Scientist: The target is the VPS9 domain of human ankyrin repeat domain-containing protein 27: ASEDAAFNKITRSLQDLQQKDIGVKPEFSFNIPRAKRELAQLNKCTSPQQKLVCLRKVVQLITQSPSQRVNLETMCADDLLSVLLYLLVKTEIPNWMANLSYIKNFRFSSLAKDELGYCLTSFEAAIEYIRQGSLSAKP

The starting antibody Fv is: VH: QVQLVQSGAEVKKPGASVKVSCKASGYTSNDYVMHWVRQAPGQGLEWMGRIDFDDGKTKYAPRLQDRVTMTRDTSTSTVYMELSSLRSEDTAVYYCARLYSISDAYWGQGTTVTVSS VL: DVVMTQSPLSLPVTLGQPASISCKSSQSLLLYNGKNQLNWFQQRPGQSPRRLIYEGSKRDSGVPDRFSGSGSGTDFTLKISRVEAEDVGVYYCMQSGELPRTFGQGTRLEIK

Predicted complex (target, then binder):
Amino acid sequence: ASEDAAFNKITRSLQDLQQKDIGVKPEFSFNIPRAKRELAQLNKCTSPQQKLVCLRKVVQLITQSPSQRVNLETMCADDLLSVLLYLLVKTEIPNWMANLSYIKNFRFSSLAKDELGYCLTSFEAAIEYIRQGSLSAKP
Amino acid sequence: QVQLVQSGAEVKKPGASVKVSCKASGYTSNDYVMHWVRQAPGQGLEWMGRIDFDDGKTKYAPRLQDRVTMTRDTSTSTVYMELSSLRSEDTAVYYCARLYSISDAYWGQGTTVTVSS
Amino acid sequence: DVVMTQSPLSLPVTLGQPASISCKSSQSLLLYNGKNQLNWFQQRPGQSPRRLIYEGSKRDSGVPDRFSGSGSGTDFTLKISRVEAEDVGVYYCMQSGELPRTFGQGTRLEIK
Repeated sequence: ASEDAAFNKITRSLQDLQQKDIGVKPEFSFNIPRAKRELAQLNKCTSPQQKLVCLRKVVQLITQSPSQRVNLETMCADDLLSVLLYLLVKTEIPNWMANLSYIKNFRFSSLAKDELGYCLTSFEAAIEYIRQGSLSAKP
Repeated sequence: QVQLVQSGAEVKKPGASVKVSCKASGYTSNDYVMHWVRQAPGQGLEWMGRIDFDDGKTKYAPRLQDRVTMTRDTSTSTVYMELSSLRSEDTAVYYCARLYSISDAYWGQGTTVTVSS
Repeated sequence: DVVMTQSPLSLPVTLGQPASISCKSSQSLLLYNGKNQLNWFQQRPGQSPRRLIYEGSKRDSGVPDRFSGSGSGTDFTLKISRVEAEDVGVYYCMQSGELPRTFGQGTRLEIK
């Protein structure tokens, strides 16, 4: 509620953000439009597991290369963070804090150490990065 | 360096429409937002709206929402602002601008639109 | 809509003297992340506006250090430590915290 309103004011203030402002490398930008469309479906997911699978699919779209035969290098954590920051600002989801609370209030005995848990933690880190005012234009 | 080059001056009659173009040069990226701001003679700045160049989504000032349309052409790196049902009070210099506070801020040279009978 | 109010609207200044322009907003521009959504623009005669200050106090690239921005929340100030002839023009504050973007009325700075 109030946490979501505060976060939304921050993301609305960043609506002009460009990928270069936060260091998104061009090789990771190809699937951003598809990732954005997938993330926009988050509020249509009716269970915590469906929401986690949605977040997982977003991460999968980000990590795919236009040339999968050439791109054998894994995306580093900073690269993933940069794309997630862009998506969080540019995808209009009014209730991120409510979504996170909903997902986290359901006990997932193994999620902290598996792929779904990694995806959730990656989004949490990006959201906190924005909330702390750490996002700035790159020199 | 990015430059914003706008189309030339226009003279229109009341009731007509005007379409002003703004071409970005020196940039190949499509992930910017373009704002339109106008300035009537001797007056201050009035925000008209903005368009996200990447996905084409727009937001317009409520006072102008019924009359303004913004579009873009990704192949030419050009945005357009069309204002319909022109009135004499629409006489102004129209600017395209990139206004974002974290990154660059650039303004076009302005396009004078004169609405007179 | 957020109302932005500037004072003074006309500011005659002697060359080499300081100038100060006030901008007040009808609601706080300070976000939870600690950043003020307040910008200052300069419009020289016959020219397009140019951004001087963003986030309330950060100078844009190429802006001389005689320009400074201060304030927080609803009260903001643009200062010019020593006015030069090239500073003649109209200065606008603009809030960037929400849509529609809104500007102050402008302050015309003139050399007397």

Where do they meet?

Colleague: Numbering runs sequentially along each chain; antibody residues are marked heavy or light, and the rest are the target's. The heavy chain covers the polar stretch from Gln15 to Asp21 and reaches Lys36 and Lys90. The light chain lies against Ala6, Lys9, Ile10, Ser13 and Gly133. All structures and outcomes here are computed predictions, not laboratory measurements.

Scientist: Heavy Asp31 rests against Gln18 and Gln19, hydrogen-bonding to the latter's backbone. What does heavy D31Y do?

Colleague: Predicted affinity decreases sharply. The model cannot place the antibody reliably; perhaps the ring is too bulky here.

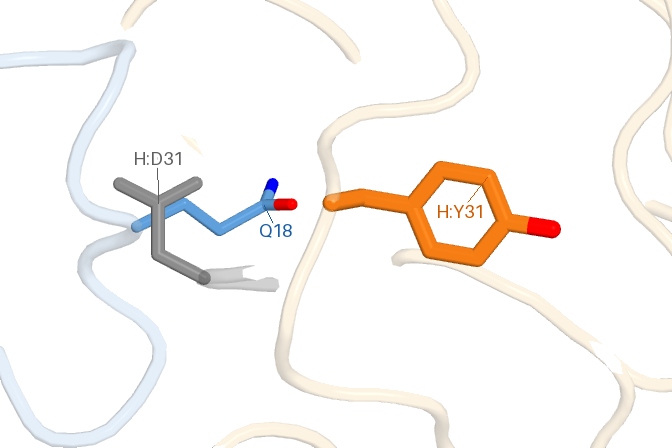
Heavy D31Y near target Gln18, with the old binder overlaid on the new pose, the old side chain gray, the new orange and the target blue. In every panel, a dashed line is a polar contact in that particular model; a bond that most other predictions lack is treated as absent in the text.

Scientist: Heavy Tyr100 leans on Asp16 and bonds to it through its own backbone. What about heavy Y100S?

Colleague: It scores slightly above the start and becomes the parent sequence. Serine keeps the backbone bond, while heavy Arg98 gains a salt bridge to Asp21. The ring seems dispensable.

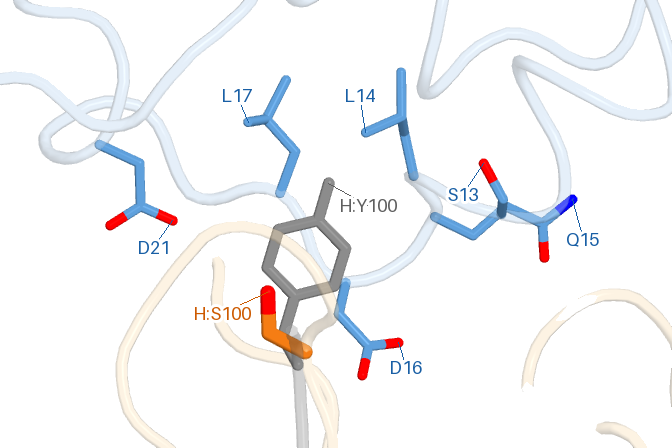
Heavy Y100S beside target Asp16, Leu17 and Asp21.

Scientist: And heavy R98T with heavy I102T? The arginine engages Gln18 and Asp21 but sits near positive Lys20; the isoleucine contacts Leu17 and Leu135 through Ala137.

Colleague: Predicted affinity hardly moves, so the parent sequence stays. Heavy Thr98 loses contact, while heavy Thr102 hydrogen-bonds to Asp21, possibly compensating.

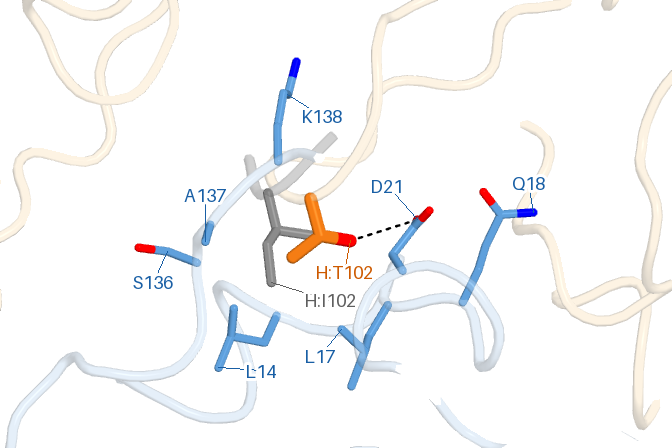
Heavy I102T among target Leu17, Asp21 and Ser136.

Scientist: Heavy Asp52 forms a salt bridge with Lys90. How does heavy D52Y fare?

Colleague: About level, and it is not kept. A hydrogen bond to Glu92 replaces the bridge, apparently an even trade.

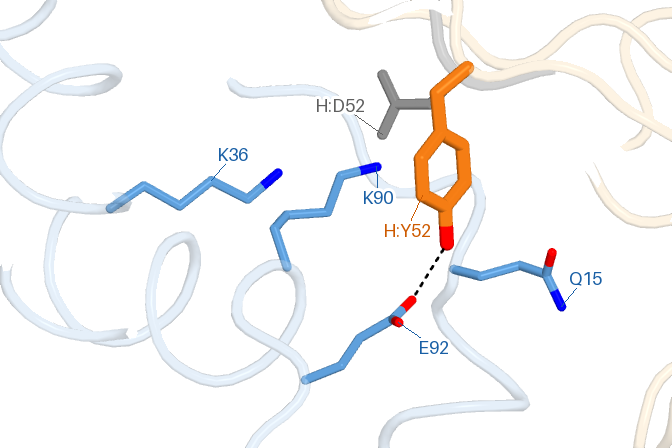
Heavy D52Y near target Lys90 and Glu92.

Scientist: Heavy Leu99 grazes Asp16, and light Leu31 lies against Lys9 and Ile10. What of heavy L99R with light L31D?

Colleague: That mutant is less likely to bind, by the model. The antibody shifts and heavy Arg99 pairs with Asp21, but light Asp31 leaves Lys9 and Ile10. Losing that nonpolar packing may outweigh the new bridge.

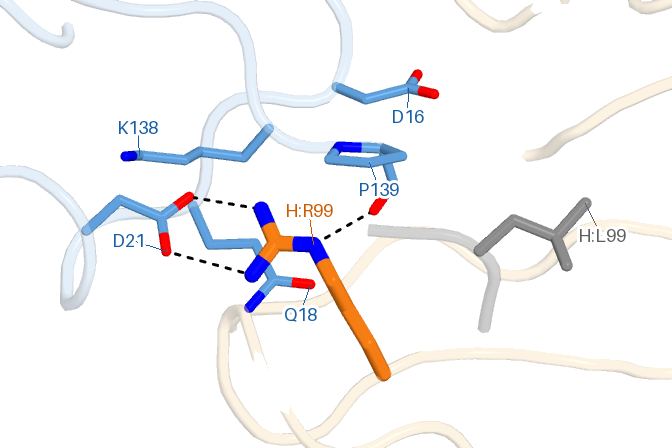
Heavy L99R near target Asp21 and Lys138, with the old binder overlaid on the new pose.

Scientist: Suppose heavy L99R comes instead with light N33V, where asparagine contacts Ile10 and Gly133?

Colleague: Predicted affinity increases, and both swaps enter the parent sequence. In a shifted pose, heavy Arg99 bridges to Asp21 and bonds to the Asp16 backbone, while light Val33 makes no lasting contact. A positive charge plausibly suits this acidic patch, though neither swap is isolated.

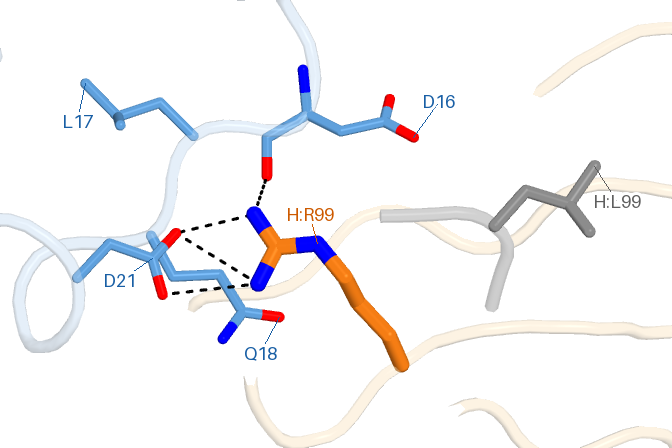
Heavy L99R near target Asp16 and Asp21, with the old binder overlaid.

Scientist: Consider heavy S100G and I102G with light K35N and N36S. Heavy Ser100's backbone bonds to Gln18 and Lys20, heavy Ile102 touches Ala137, light Lys35 bonds to Ser136, and light Asn36 has no regular partner.

Colleague: It scores alongside the parent sequence, which stays. Those contacts fade, but heavy Tyr27 bonds to Lys20 and heavy Arg98 to Gln18, perhaps making up the difference.

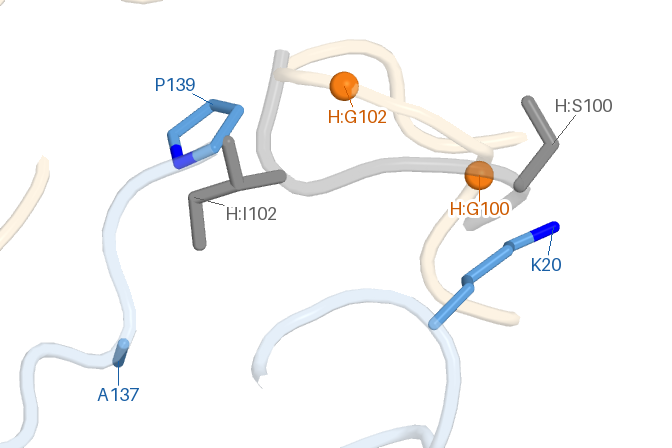
Heavy I102G and S100G near target Lys20, Ala137 and Pro139.

Scientist: What about heavy R99L, D104P and A105S with light V33N? Of these, only the arginine holds the target, at Asp16 and Asp21.

Colleague: Predicted affinity probably decreases. The pose moves and light Asn33 regains Ile10 and Gly133, but the Asp21 bridge disappears, a possible cause. Proline might also distort the loop.

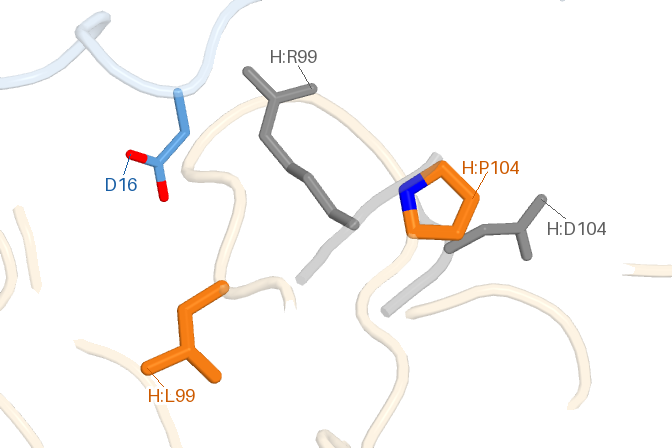
Heavy R99L and D104P near target Asp16, with the old binder overlaid.

Scientist: And heavy R99L with heavy D54E, light G56A and light G97E? Heavy Asp54 skims Pro33, light Gly97 skims Arg12 and Ser13, and light Gly56 has no stable contact.

Colleague: The model sees a tie, so nothing carries forward. In a shifted pose, heavy Glu54 reaches Lys36, Gln19 and Tyr86, and light Glu97 pairs with Lys9. These gains may offset losing the arginine.

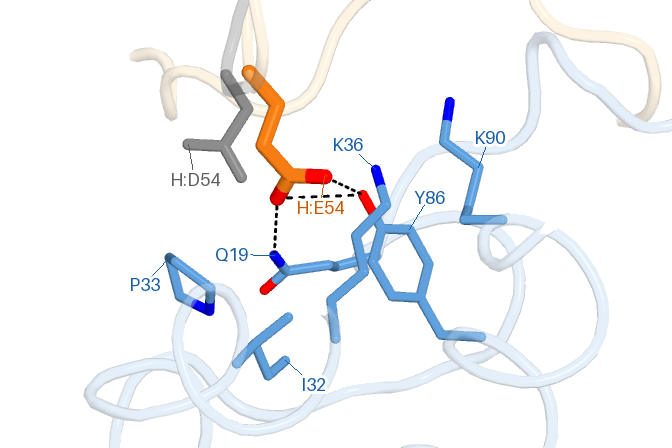
Heavy D54E among target Gln19, Lys36 and Tyr86.

Scientist: Take heavy D31A, Y32N and R99V with light Y32W. Heavy Asp31 holds Gln18, Gln19 and Tyr86, heavy Tyr32 brushes Gln18, and heavy Arg99 bridges to Asp21. Light Tyr32 meets Ile10, Gly133 and Leu135.

Colleague: This mutant scores far below the parent sequence. No dependable pose emerges to explain why, although both mutants replacing heavy Asp31 fare badly.

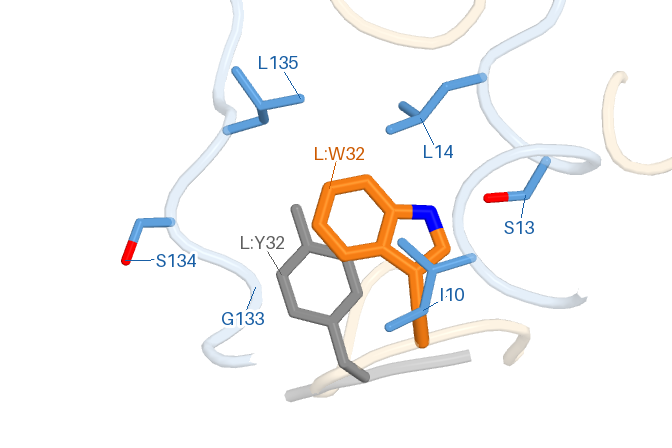
Light Y32W near target Ile10, Gly133 and Leu135.

Scientist: Light Arg101 pairs with Asp16, and light Gly97 sits by Arg12 and Ser13. What follows from light G97Y and R101S?

Colleague: A large decrease in predicted affinity, with the antibody's placement uncertain. Crowding by tyrosine or the missing salt bridge could be responsible.

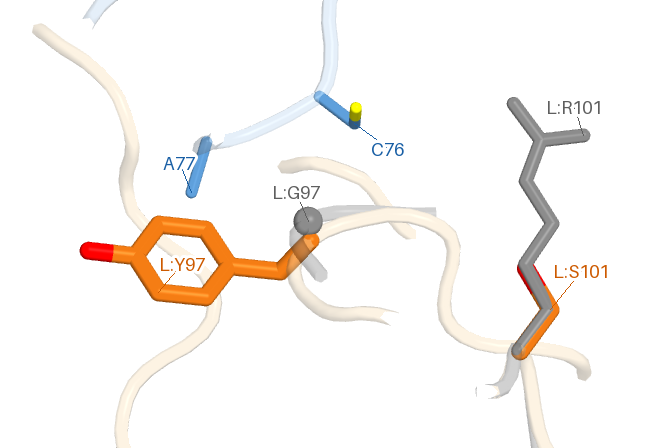
Light G97Y and R101S with target Cys76 and Ala77, with the old binder overlaid.

Scientist: How about heavy V33I, R99I and S100P with light L31N? In order, the old residues contact Asp16; Asp16 and Asp21; Gln18 and Lys20; and Lys9 and Ser13.

Colleague: Binding is far less likely, by the model, which settles on no clear arrangement. Proline cannot donate a backbone hydrogen bond, but any of these swaps might contribute.

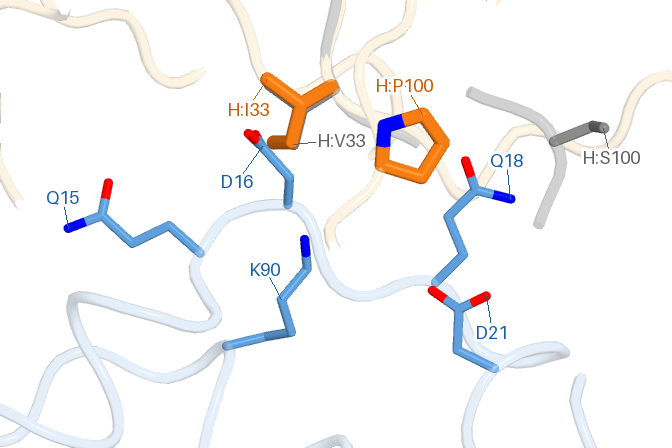
Heavy S100P and V33I near target Asp16 and Gln18, with the old binder overlaid.

Scientist: What of heavy D54E and I102L with light Y32D and V33N? Heavy Asp54 skims Pro33 and heavy Ile102 touches Ala137. Light Tyr32 meets Ile10, Gly133 and Leu135, while light Val33 lacks a partner.

Colleague: It scores above the parent sequence and replaces it. Heavy Glu54 bridges to Lys36 and hydrogen-bonds to Gln19 and Tyr86, and light Asn33 returns to Ile10 and Gly133. Heavy Leu102 and light Asp32 make only glancing contact. Glutamate's extra reach plausibly helps, though the swaps share the credit.

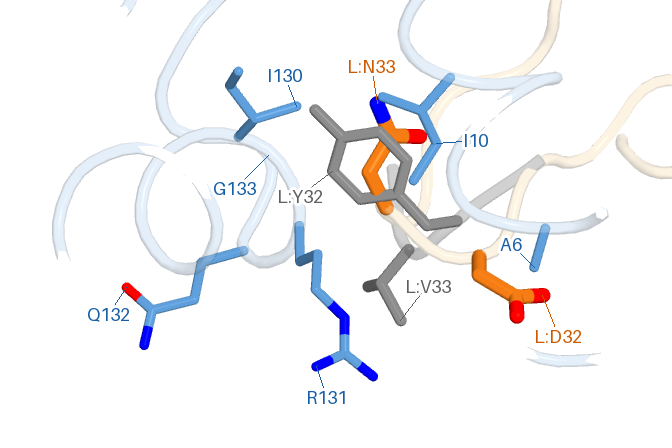
Light Y32D and V33N near target Ala6, Ile10 and Gly133, with the old binder overlaid.

Scientist: And heavy R99L and A105S with light D32S and R101Y? Heavy Arg99 pairs with Asp21 and light Arg101 with Asp16. Light Asp32 brushes Ala6, Ile10 and Arg131; heavy Ala105 holds nothing.

Colleague: Predicted affinity is essentially unchanged, and the parent sequence stands. Both bridges go, but heavy Arg50 picks up Asp16, which may cushion the loss.

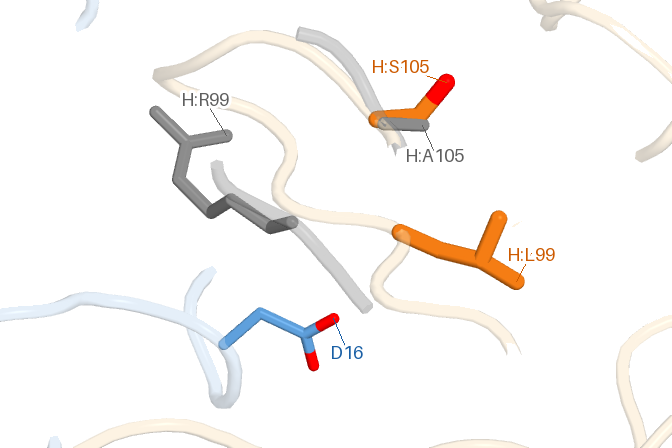
Heavy R99L and A105S near target Asp16, with the old binder overlaid.

Scientist: Heavy Val33 rests on Asp16, heavy Arg50 engages Gln15 and Glu92, and heavy Ser100 grazes Gln18. What do heavy V33Y, R50N and S100A do, with light D32E near Ala6?

Colleague: They score below the parent sequence. Heavy Tyr33 spreads over Gln15, Asp16 and Lys90, and heavy Asn50 keeps Gln15. However, the arginine's Glu92 bridge and heavy Asp52's Lys90 bridge vanish, and added packing may not repay them.

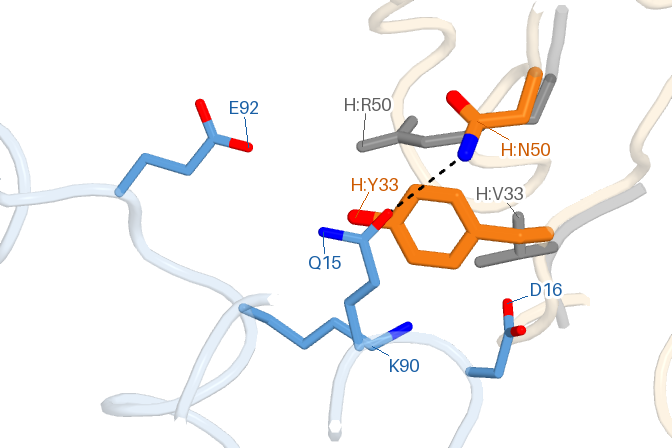
Heavy V33Y and R50N among target Gln15, Asp16, Lys90 and Glu92.

Scientist: Light Glu98 pairs with Lys9 and Arg12. What happens with light E98W?

Colleague: The mutant is about as likely to bind, by the model, and is not kept. Tryptophan lies against Lys9, and heavy Ser101 gains bonds to Gln18 and Lys20, possibly balancing the lost bridges.

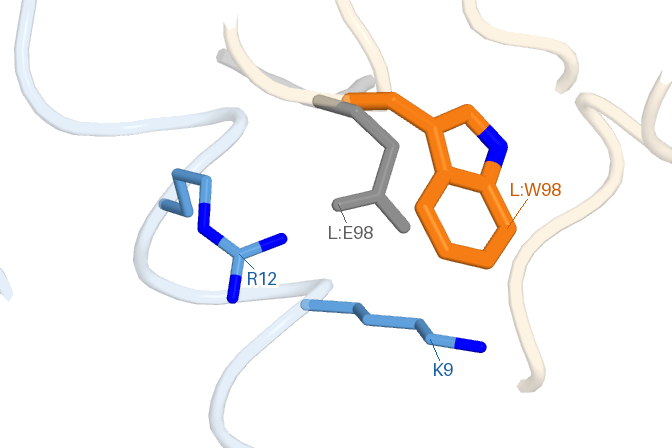
Light E98W beside target Lys9 and Arg12.

Scientist: Which design comes out best overall?

Colleague: The one carrying heavy D54E, L99R, Y100S and I102L with light Y32D. It scores far above the start, with a confidently predicted interface: VH: QVQLVQSGAEVKKPGASVKVSCKASGYTSNDYVMHWVRQAPGQGLEWMGRIDFEDGKTKYAPRLQDRVTMTRDTSTSTVYMELSSLRSEDTAVYYCARRSSLSDAYWGQGTTVTVSS VL: DVVMTQSPLSLPVTLGQPASISCKSSQSLLLDNGKNQLNWFQQRPGQSPRRLIYEGSKRDSGVPDRFSGSGSGTDFTLKISRVEAEDVGVYYCMQSGELPRTFGQGTRLEIK

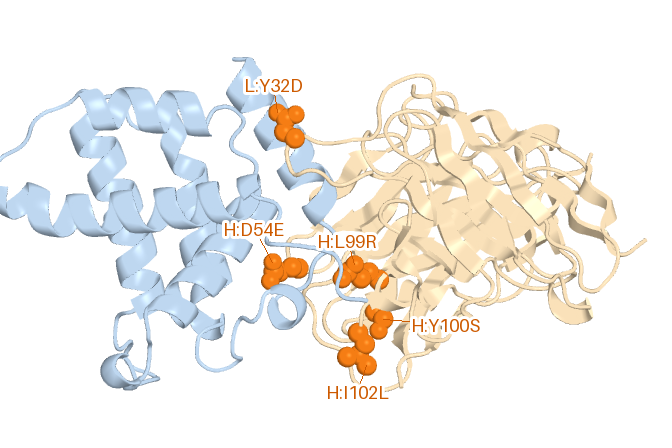
The final complex, with the target pale blue, the antibody pale orange and side chains that differ from the start as orange spheres.

Scientist: So what does this target want from a binder?

Colleague: The predictions favor matched charges and hydrogen bonds: aspartate at heavy 31 for Gln18 and Gln19, glutamate at heavy 54 for Lys36 and Tyr86, and arginine at heavy 50 for Gln15 and Glu92. Heavy Val33, heavy His35 and light Arg101 surround Asp16, and heavy Arg99 meets Asp21, though those two arginines are replaceable in some combinations. Serine is slightly preferred to tyrosine at heavy 100, while light Leu31 and Asn33 cover Ile10.

They disfavor replacing heavy Asp31. More tentatively, since these swaps come in groups, they argue against polar residues at light 31, larger ones at heavy 33, tyrosine at light 97 and proline at heavy 100.